A lone tyrosine lies among the helices of this binding site, with short greasy side chains nearby and charged ones all around. It belongs to the target, a DUF3194 domain-containing protein from Thermoprotei, and the binder is an antibody Fv. Every structure and every change in binding described here is computed from a model, and none is measured.

Target sequence: MFVDKKESSIISLNLDLEKIDENVLSEIIFDAEEIIRQYIVKEVGDKLVSDLNITIIVDKNDKITFTIDVAFSAPKFLEMEYDNIIDNAIRNAAKVIEERLMMYVKK

Starting Fv: VH: EVKLVESGGGLVKPGGSLKLSCAASGFSLSSGLSSWVRQTADKRLEWVASIFLTDDIFYSGSVKGRFTISRDIARNILYLQMSSLRSEDTAMYYCARGDFYSFSKIHWGQGTLVTVSS VL: DVVVTQTPLSLPVSLGDQASISCRSSEVYSSDRGIYRIEWYLQKPGQSPKLLIYKASNRAPGVPDRFSGSGSGTDFTLKISRVEAEDLGVYYCFDKLIFSWKFGGGTKLEIK

Co-folded model of the target and the binder:
């Protein structure tokens, strides 16, 4: 039996956007996706997670906003707090995004 | 310069306890990933535990429930509290550090020897 | 839990031989990204492990071009085209997962 959970989160930062090019953003997106994937697989179990889908959308205008959507299937009988696992995965990714971007914060 | 210095190794009997310390300098333990890795006499390297910048903690299956990783941010010291020690825990224990800007670089300490023997 | 399997465990050679070491990681949920995580290390006696190859195929600074890494998915290879005395030691395949680090069992490269 499989349980499917979805969650969306938006991350908005006030950065010196002229210094953040597409190469920087691509590296950050790659790292964020890997953090979320590996956190969920670790917390749920690599044999128990299926159809893991991570979508990260970056909107760059007067701010830079990361929108993160996570969905996966896992057994219902494990009685895991899947909402908390997703929230923590996104929180871990957001902290790394912040650490990577600290050199670009506007003064 | 990043520097990691382990201490607290020694000889203990099976079922005993030991607390390892790793004094860190050149960076803050509140950032990146801080880990313990051990090397047994047959030269196998085994990841033991990690603590992430968010305070999330991860253990290998072989030590979960027996070992506790922790850190003192003010003193910049990483700890490994080992309990219910077994002969297979005999190893050189390394403190190791990864960060997200130095993707390909892991900083290793010199290690501290733990021997679990009757 | 991710397991990294390394073969052979012992590789006796003569100087000037070619050497080849295999690595398989059981990580399946980001196996298409394994090339960004796989590293190779050499440990000489009395030293900590030293990086040879990162991102599966990139030589670390100062590493001679006789070392080459390749692979994709879950399967990776380290080759030494012509073994020299300074190459002797224990080689490790490393799957550098973000929250845990998984090592192969090591390959001892030694003189016949």
């Amino acid at each position: 039996m499989f349980v499917d959970k979805k969650e969306s989160s938006i991350i908005s930062l006030n950065l010196d956007l002229e210094k953040i090019d597409e190469n920087v953003l691509s590296e950050i997106i790659f790292d964020a996706e890997e953090i979320i994937r590996q956190y969920i697989v670790k917390e749920v179990g690599d044999k128990l997670v299926s159809d893991l889908n991570i979508t990260i959308i970056v909107d760059k205008n007067d701010k830079i906003t990361f929108t993160i959507d996570v969905a996966f299937s896992a057994p219902k009988f494990l009685e895991m707090e899947y909402d908390n696992i997703i929230d923590n995965a996104i929180r871990n990714a957001a902290k790394v995004i912040e650490e990577r971007l600290m050199m670009y914060v506007k003064k | 310069e990043v520097k990691l210095v382990e201490s607290g190794g020694g000889l203990v009997k099976p079922g005993g306890s030991l607390k390892l310390s790793c004094a860190a300098s050149g960076f803050s333990l509140s950032s990146g990933l801080s880990s313990w890795v051990r090397q047994t006499a047959d030269k196998r390297l085994e990841w033991v535990a990690s603590i992430f910048l968010t305070d999330d903690i991860f253990y290998s299956g072989s030590v979960k429930g027996r070992f506790t990783i922790s850190r003192d941010i003010a003193r910049n010291i990483l700890y490994l509290q080992m309990s219910s020690l077994r002969s297979e825990d005999t190893a050189m224990y390394y403190c190791a550090r990864g960060d997200f800007y130095s993707f390909s670089k892991i900083h290793w300490g010199q290690g501290t020897l733990v021997t679990v023997s009757s | 839990d991710v397991v990294v399997t390394q073969t052979p465990l012992s590789l006796p050679v003569s100087l000037g031989d070619q050497a080849s070491i295999s690595c398989r990681s059981s990580e399946v949920y980001s196996s298409d990204r394994g090339i960004y995580r796989i590293e190779w290390y050499l440990q000489k006696p009395g030293q900590s492990p030293k990086l040879l190859i990162y991102k599966a195929s990139n030589r670390a600074p100062g590493v001679p071009d006789r070392f080459s890494g390749s692979g994709s998915g879950t399967d990776f290879t380290l080759k030494i085209s012509r073994v020299e005395a300074e190459d002797l030691g224990v080689y490790y395949c490393f799957d550098k997962l973000i929250f845990s680090w998984k090592f192969g069992g090591g390959t001892k490269l030694e003189i016949k």

Numbering is sequential along each chain. Binder residues are marked VH or VL, and unmarked residues are the target's. Each mutant is compared with the parent, the best design up to that point.

The first mutant changes G to L at VH position 98, in CDR-H3, and G to L at VL position 34, in CDR-L1. Neither glycine has a steady contact with the target. Computed binding goes up, and the mutant becomes the parent. The leucines make no steady contact either, but VH F100 now packs on E99, VH Y101 on M103 and VH F103 on D31, while a few VL contacts fade. Replacing flexible glycines may reshape the loops.

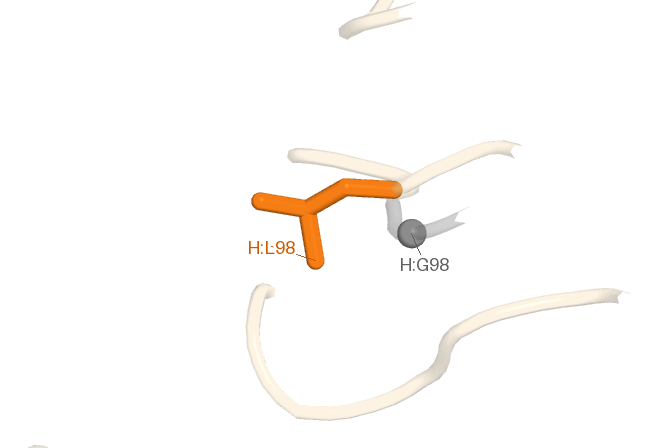
G to L at VH position 98, with no target residue near enough to draw; close-ups show old side chains in gray, new ones in orange and target residues in blue. Only one of the repeated predictions is pictured each time, with dashes for its possible hydrogen bonds; the description keeps to bonds found in a majority of the models.

Three VH edits come next: S to P at position 31, F to Q at 58 and Y to E at 101. The serine grazes E99, the phenylalanine packs on Y39 and K42, and the tyrosine rests on M103. The mutant scores below the parent. The proline packs on E99, but the glutamine loses Y39 and the glutamate puts a negative charge beside E99. Lost aromatic packing and repulsion are both plausible costs.

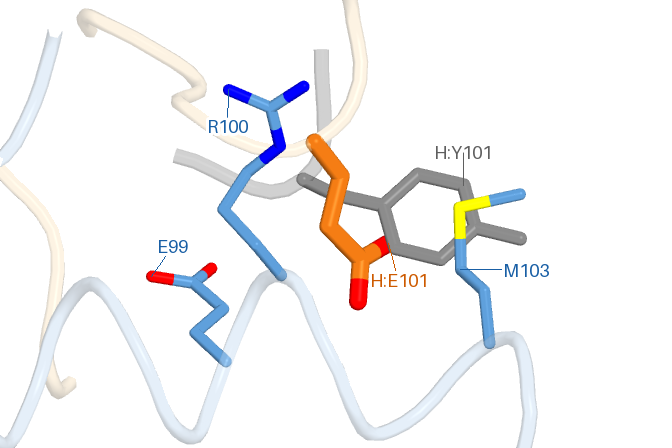
Y to E at VH position 101, with E99, R100 and M103.

F to Y at VH position 52 is paired with K to R at VL position 96. The phenylalanine lies against I35, N92 and V96, and the lysine only brushes Q38. The pair is predicted to be strongly deleterious. The model cannot place the Fv with confidence, so the cause is uncertain, though a hydroxyl may sit poorly in this largely nonpolar spot.

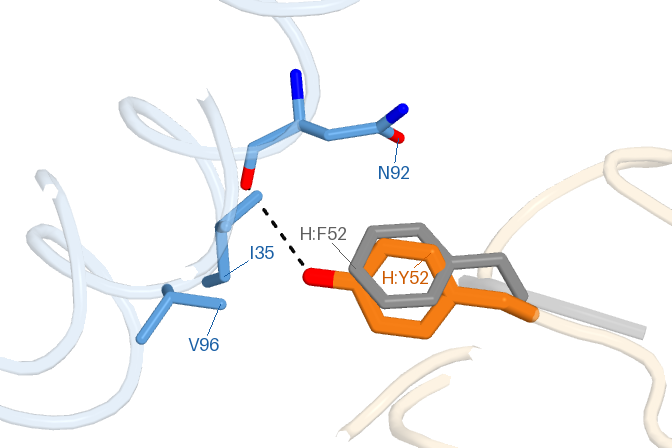
F to Y at VH position 52, with I35, N92 and V96.

Another mutant combines F to Y at VH position 52 with F to L at VH position 58, changing the ring on I35, N92 and V96 and the ring on Y39 and K42. This is expected to hurt. The tyrosine finds no steady contact, the leucine keeps only K42, and VH D56 loses its hydrogen bond to N92. Both mutants with this tyrosine fare poorly, which casts suspicion on it without isolating it.

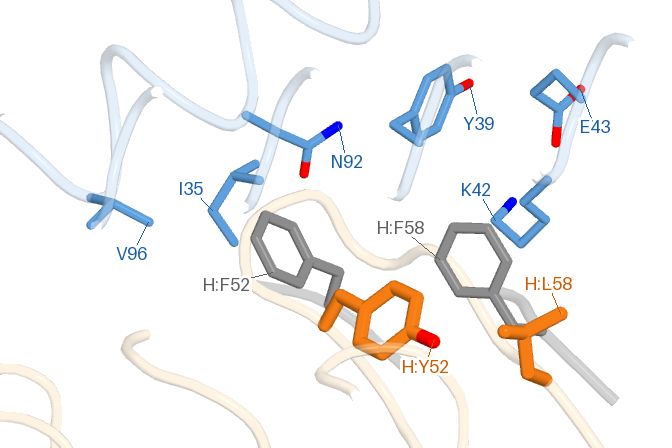
F to Y at VH position 52 and F to L at VH position 58, with I35, Y39, K42, N92 and V96.

The edits T to F at VH position 54 and F to M at VH position 100 follow. The threonine packs on R91, N92 and K95 and hydrogen-bonds to N92; the phenylalanine covers V96 and E99. The result is predicted to be neutral, and the parent stays. The new ring keeps the threonine's packing without its hydrogen bond, and the methionine retains V96. Preserved packing may suffice, or the edits may offset each other.

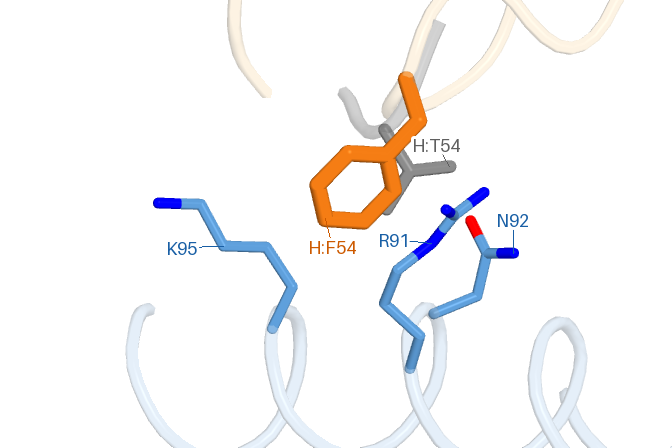
T to F at VH position 54, with R91, N92 and K95.

In CDR-H3, Y to S at VH position 101 and F to K at VH position 103 replace rings resting on M103 and D31, respectively. They come with I to L at VL position 38, which has no steady contact. The combination is computed to be favorable and becomes the parent. The serine packs on E99, and the lysine forms a salt bridge with E27, although VH D56 loses its bridge to R91. A positive charge plausibly suits this acidic stretch better than a ring, but the credit cannot be divided.

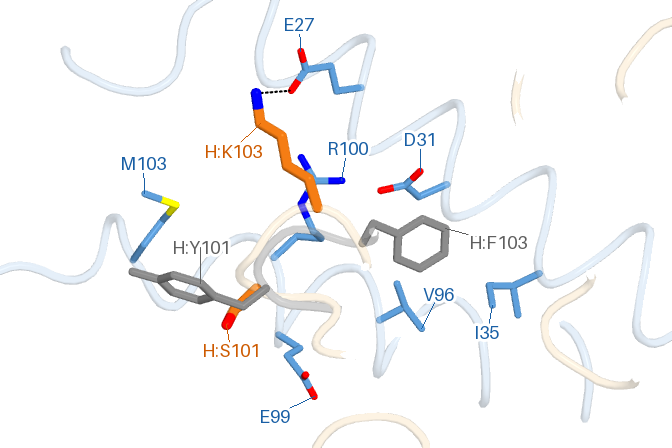
Y to S at VH position 101 and F to K at VH position 103, with E27, D31, E99 and M103.

G to P at VH position 32 accompanies L to H at VL position 97. The glycine's backbone hydrogen-bonds to E99, and the leucine packs on Q38. Computed binding goes down. The histidine keeps Q38, but the proline merely packs on E99, and VH F100 loses its hold on that glutamate. Proline has no backbone NH to donate, which may explain part of the loss.

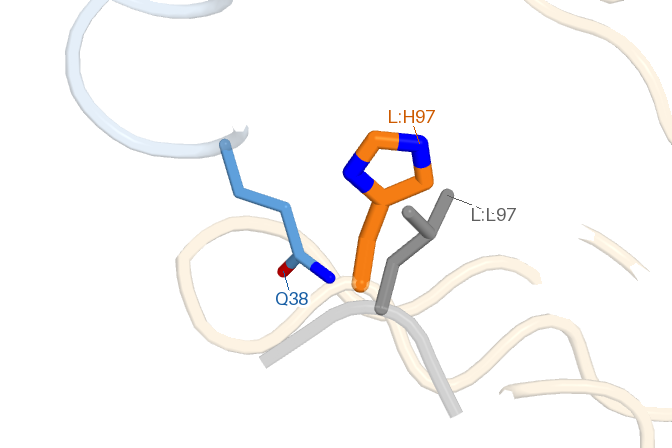
L to H at VL position 97, with Q38.

Two VL edits, Y to F at position 36 and L to I at 97, alter residues that pack on F30 and Q38, respectively. The mutant scores level with the parent and is set aside. The phenylalanine still meets F30, suggesting that the hydroxyl adds little, while the isoleucine draws back from Q38.

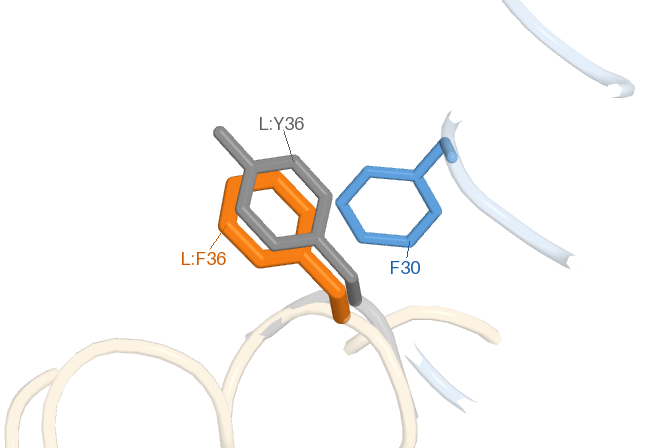
Y to F at VL position 36, with F30.

L to P at VH position 53, where the leucine packs on K95, is tried with S to G at VH position 104, which has no steady contact. The pair is expected to help and is carried forward. The proline keeps K95, VH D56 regains its salt bridge with R91, and VH D99 no longer sits close to the like-charged E99, though VH K103 now approaches R100. Small shifts in loop shape are a possible explanation.

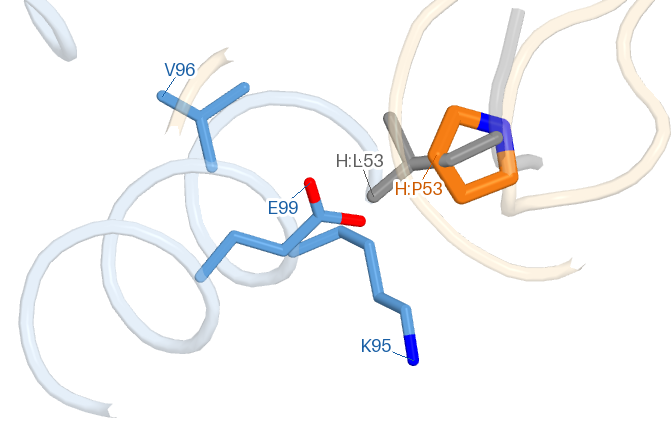
L to P at VH position 53, with K95, V96 and E99.

The next mutant carries T to Q at VH position 54, F to W at VH position 58 and F to M at VL position 99. The threonine touches R91, N92 and K95. Both rings pack on Y39 and K42, and the VL ring also reaches I35 and Q38. The mutant scores far below the parent. The tryptophan keeps its partners, but the glutamine barely reaches its own and the methionine loses I35. Looser packing on both helices is the likely cost.

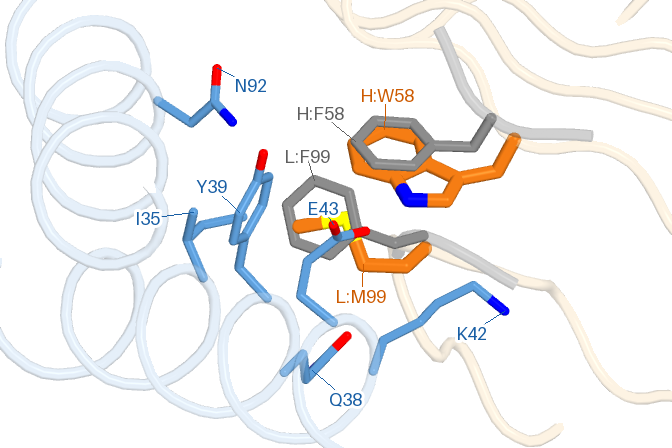
F to M at VL position 99 and F to W at VH position 58, with I35, Q38, Y39 and K42.

S to L at VH position 101 changes a residue that skims E99 and R100. It comes with I to P at VL position 98, which packs on I35 and hydrogen-bonds through its backbone to Q38. These edits are computed to be unfavorable. The leucine gains little contact, and the proline packs on I35 and Q38 without the hydrogen bond. New hydrogen bonds from CDR-L1 to D46 apparently do not compensate.

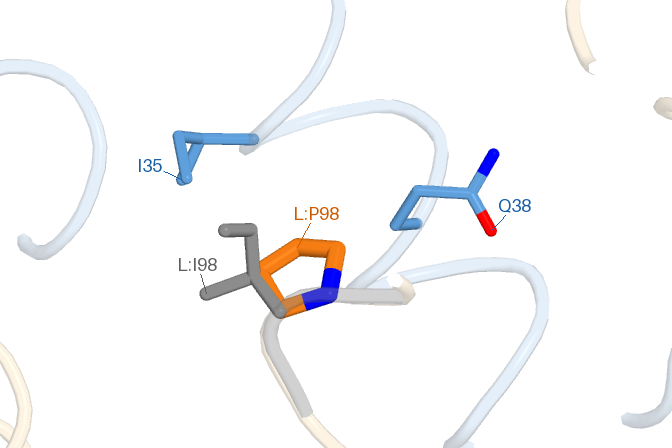
I to P at VL position 98, with I35 and Q38.

S to H at VH position 30, at the fringe near E99, joins F to Q at VL position 99, the ring against I35, Q38, Y39 and K42. Computed binding drops sharply. No reliable placement emerges, but putting a polar amide in place of a well-packed ring seems the likelier cause.

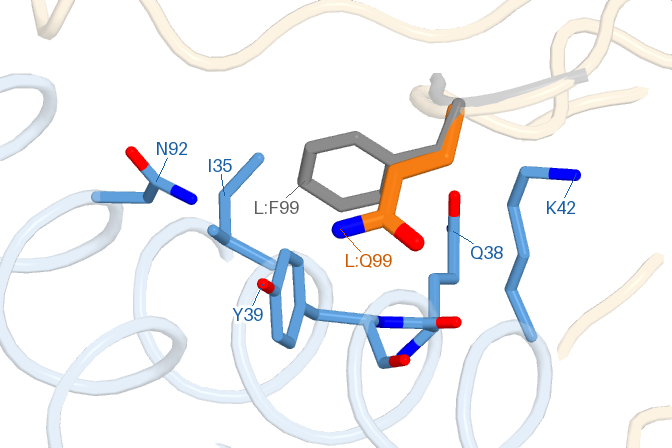
F to Q at VL position 99, overlaid on the parent's pose, with I35, Q38, Y39, K42 and N92.

S to N at VH position 31, K to P at VH position 103 and K to R at VL position 96 come together. The serine grazes E99, the VH lysine pairs with E27 while lying near R100, and the VL lysine brushes Q38. The set is predicted to be deleterious. The asparagine packs on E99 and the arginine remains marginal, while the proline has no steady contact. The missing salt bridge is a natural suspect.

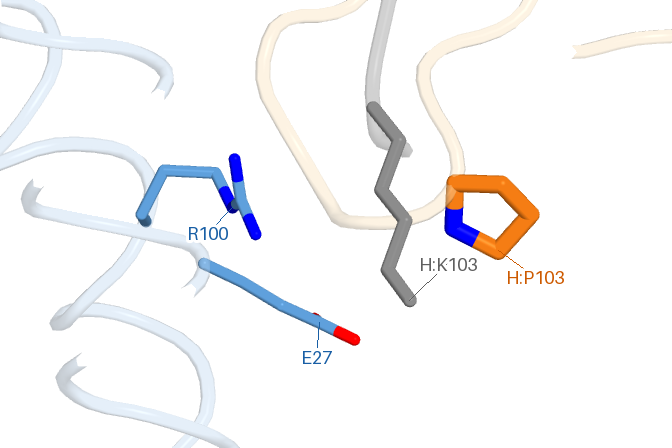
K to P at VH position 103, with E27 and R100.

D to Q at VH position 56 changes the partner of R91 and N92, and F to E at VL position 99 changes the ring beside I35 and Y39. The pair is expected to hurt badly. The model settles on no trustworthy arrangement. Removing a salt bridge and burying a carboxylate could each contribute.

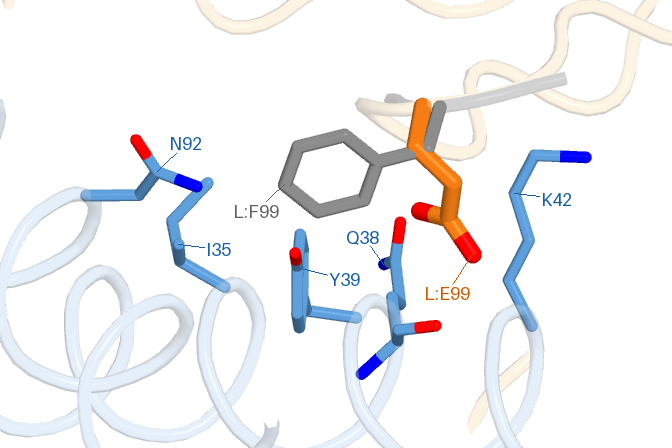
F to E at VL position 99, overlaid on the parent's pose, with I35, Q38, Y39, K42 and N92.

In VL, Y to Q at position 29, F to W at 99 and S to Y at 100 are combined. The tyrosine packs on V41, V49 and L52 and hydrogen-bonds to the L52 backbone; the phenylalanine spans I35, Q38, Y39 and K42; the serine skims K42. Computed binding falls. The glutamine makes hydrogen bonds to D46 and V49 but gives up L52, the tryptophan trades K42 for N92, and the new tyrosine packs on K42. The added polar contacts may not repay the lost nonpolar packing.

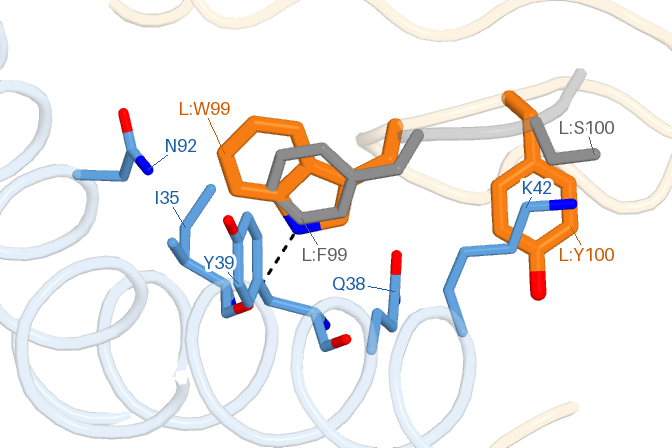
F to W at VL position 99 and S to Y at VL position 100, with I35, Q38, Y39, K42 and N92.

F to M at VH position 100, on V96 and E99, now appears with Y to I at VL position 29, on V41, V49 and L52. The mutant is computed to be very unfavorable. The methionine keeps V96, whereas the isoleucine has no steady contact. Since the same methionine appeared in a neutral mutant of an earlier parent, the lost tyrosine probably matters more.

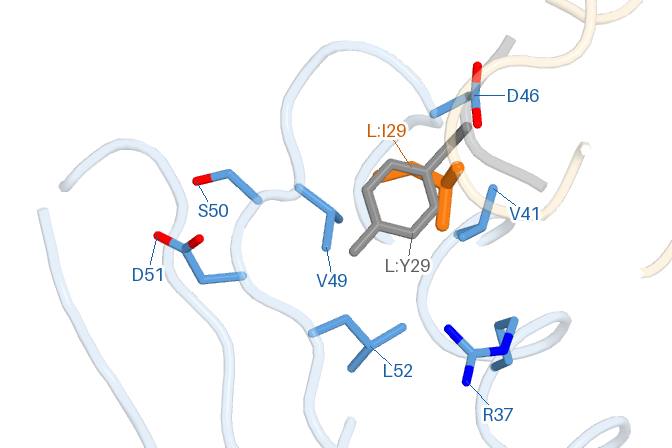
Y to I at VL position 29, with V41, D46, V49 and L52.

Three VL edits form another mutant: R to T at position 33, I to L at 98 and F to L at 99. The arginine makes salt bridges with E33 and E34, the isoleucine touches I35 and Q38, and the phenylalanine fills the surface from I35 to K42. This mutant scores below the parent. The threonine hydrogen-bonds to E34 and VL L98 preserves the old contacts, but VL L99 loses I35 and K42. Both the lost charge and the smaller side chain may count against it.

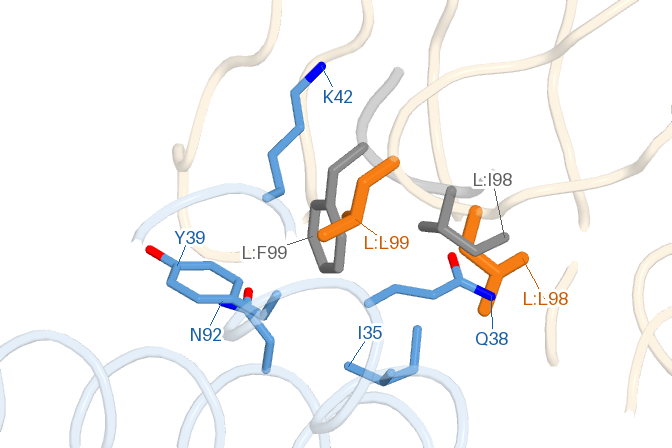
F to L at VL position 99 and I to L at VL position 98, with I35, Q38, Y39, K42 and N92.

The best design is the parent that emerges from the edits at VH positions 53 and 104. It carries VH P53, L98, S101, K103 and G104 with VL L34 and L38. Its interface is modelled with confidence, and its predicted binding is far above that of the start.

Final Fv: VH: EVKLVESGGGLVKPGGSLKLSCAASGFSLSSGLSSWVRQTADKRLEWVASIFPTDDIFYSGSVKGRFTISRDIARNILYLQMSSLRSEDTAMYYCARLDFSSKGKIHWGQGTLVTVSS VL: DVVVTQTPLSLPVSLGDQASISCRSSEVYSSDRLIYRLEWYLQKPGQSPKLLIYKASNRAPGVPDRFSGSGSGTDFTLKISRVEAEDLGVYYCFDKLIFSWKFGGGTKLEIK

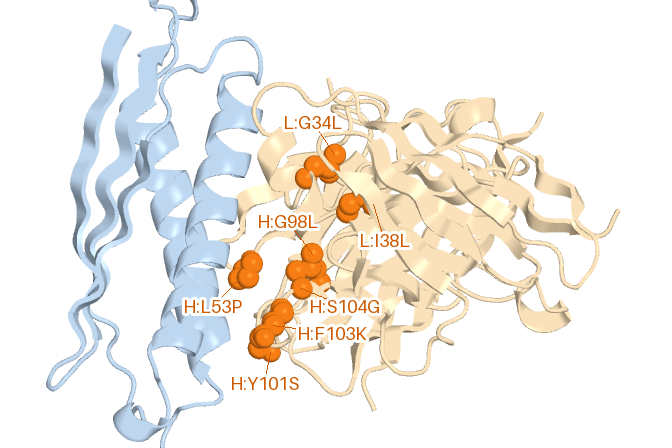
The final complex, with the target pale blue, the binder pale orange and side chains that differ from the start as orange spheres.

The predictions favor an aromatic core on this target: phenylalanine at VL 99 and VH 58 around Y39 and K42, phenylalanine at VH 52 against I35, N92 and V96, and tyrosine at VL 29 reaching V41, V49 and L52. Every mutant that alters one of these scores below its parent, although always alongside other edits. Around the core, they favor complementary charges, with VH D56 at R91, VH K103 at E27 and VL R33 at E33 and E34, and backbones free to hydrogen-bond at VH 32 and VL 98. VH 54, VH 100 and VL 36 appear more tolerant, provided their main packing survives. The changes to avoid, by these predictions, are polar or smaller replacements for the core rings, a hydroxyl at VH 52, an acid beside E99, and proline where it removes a hydrogen bond or salt bridge.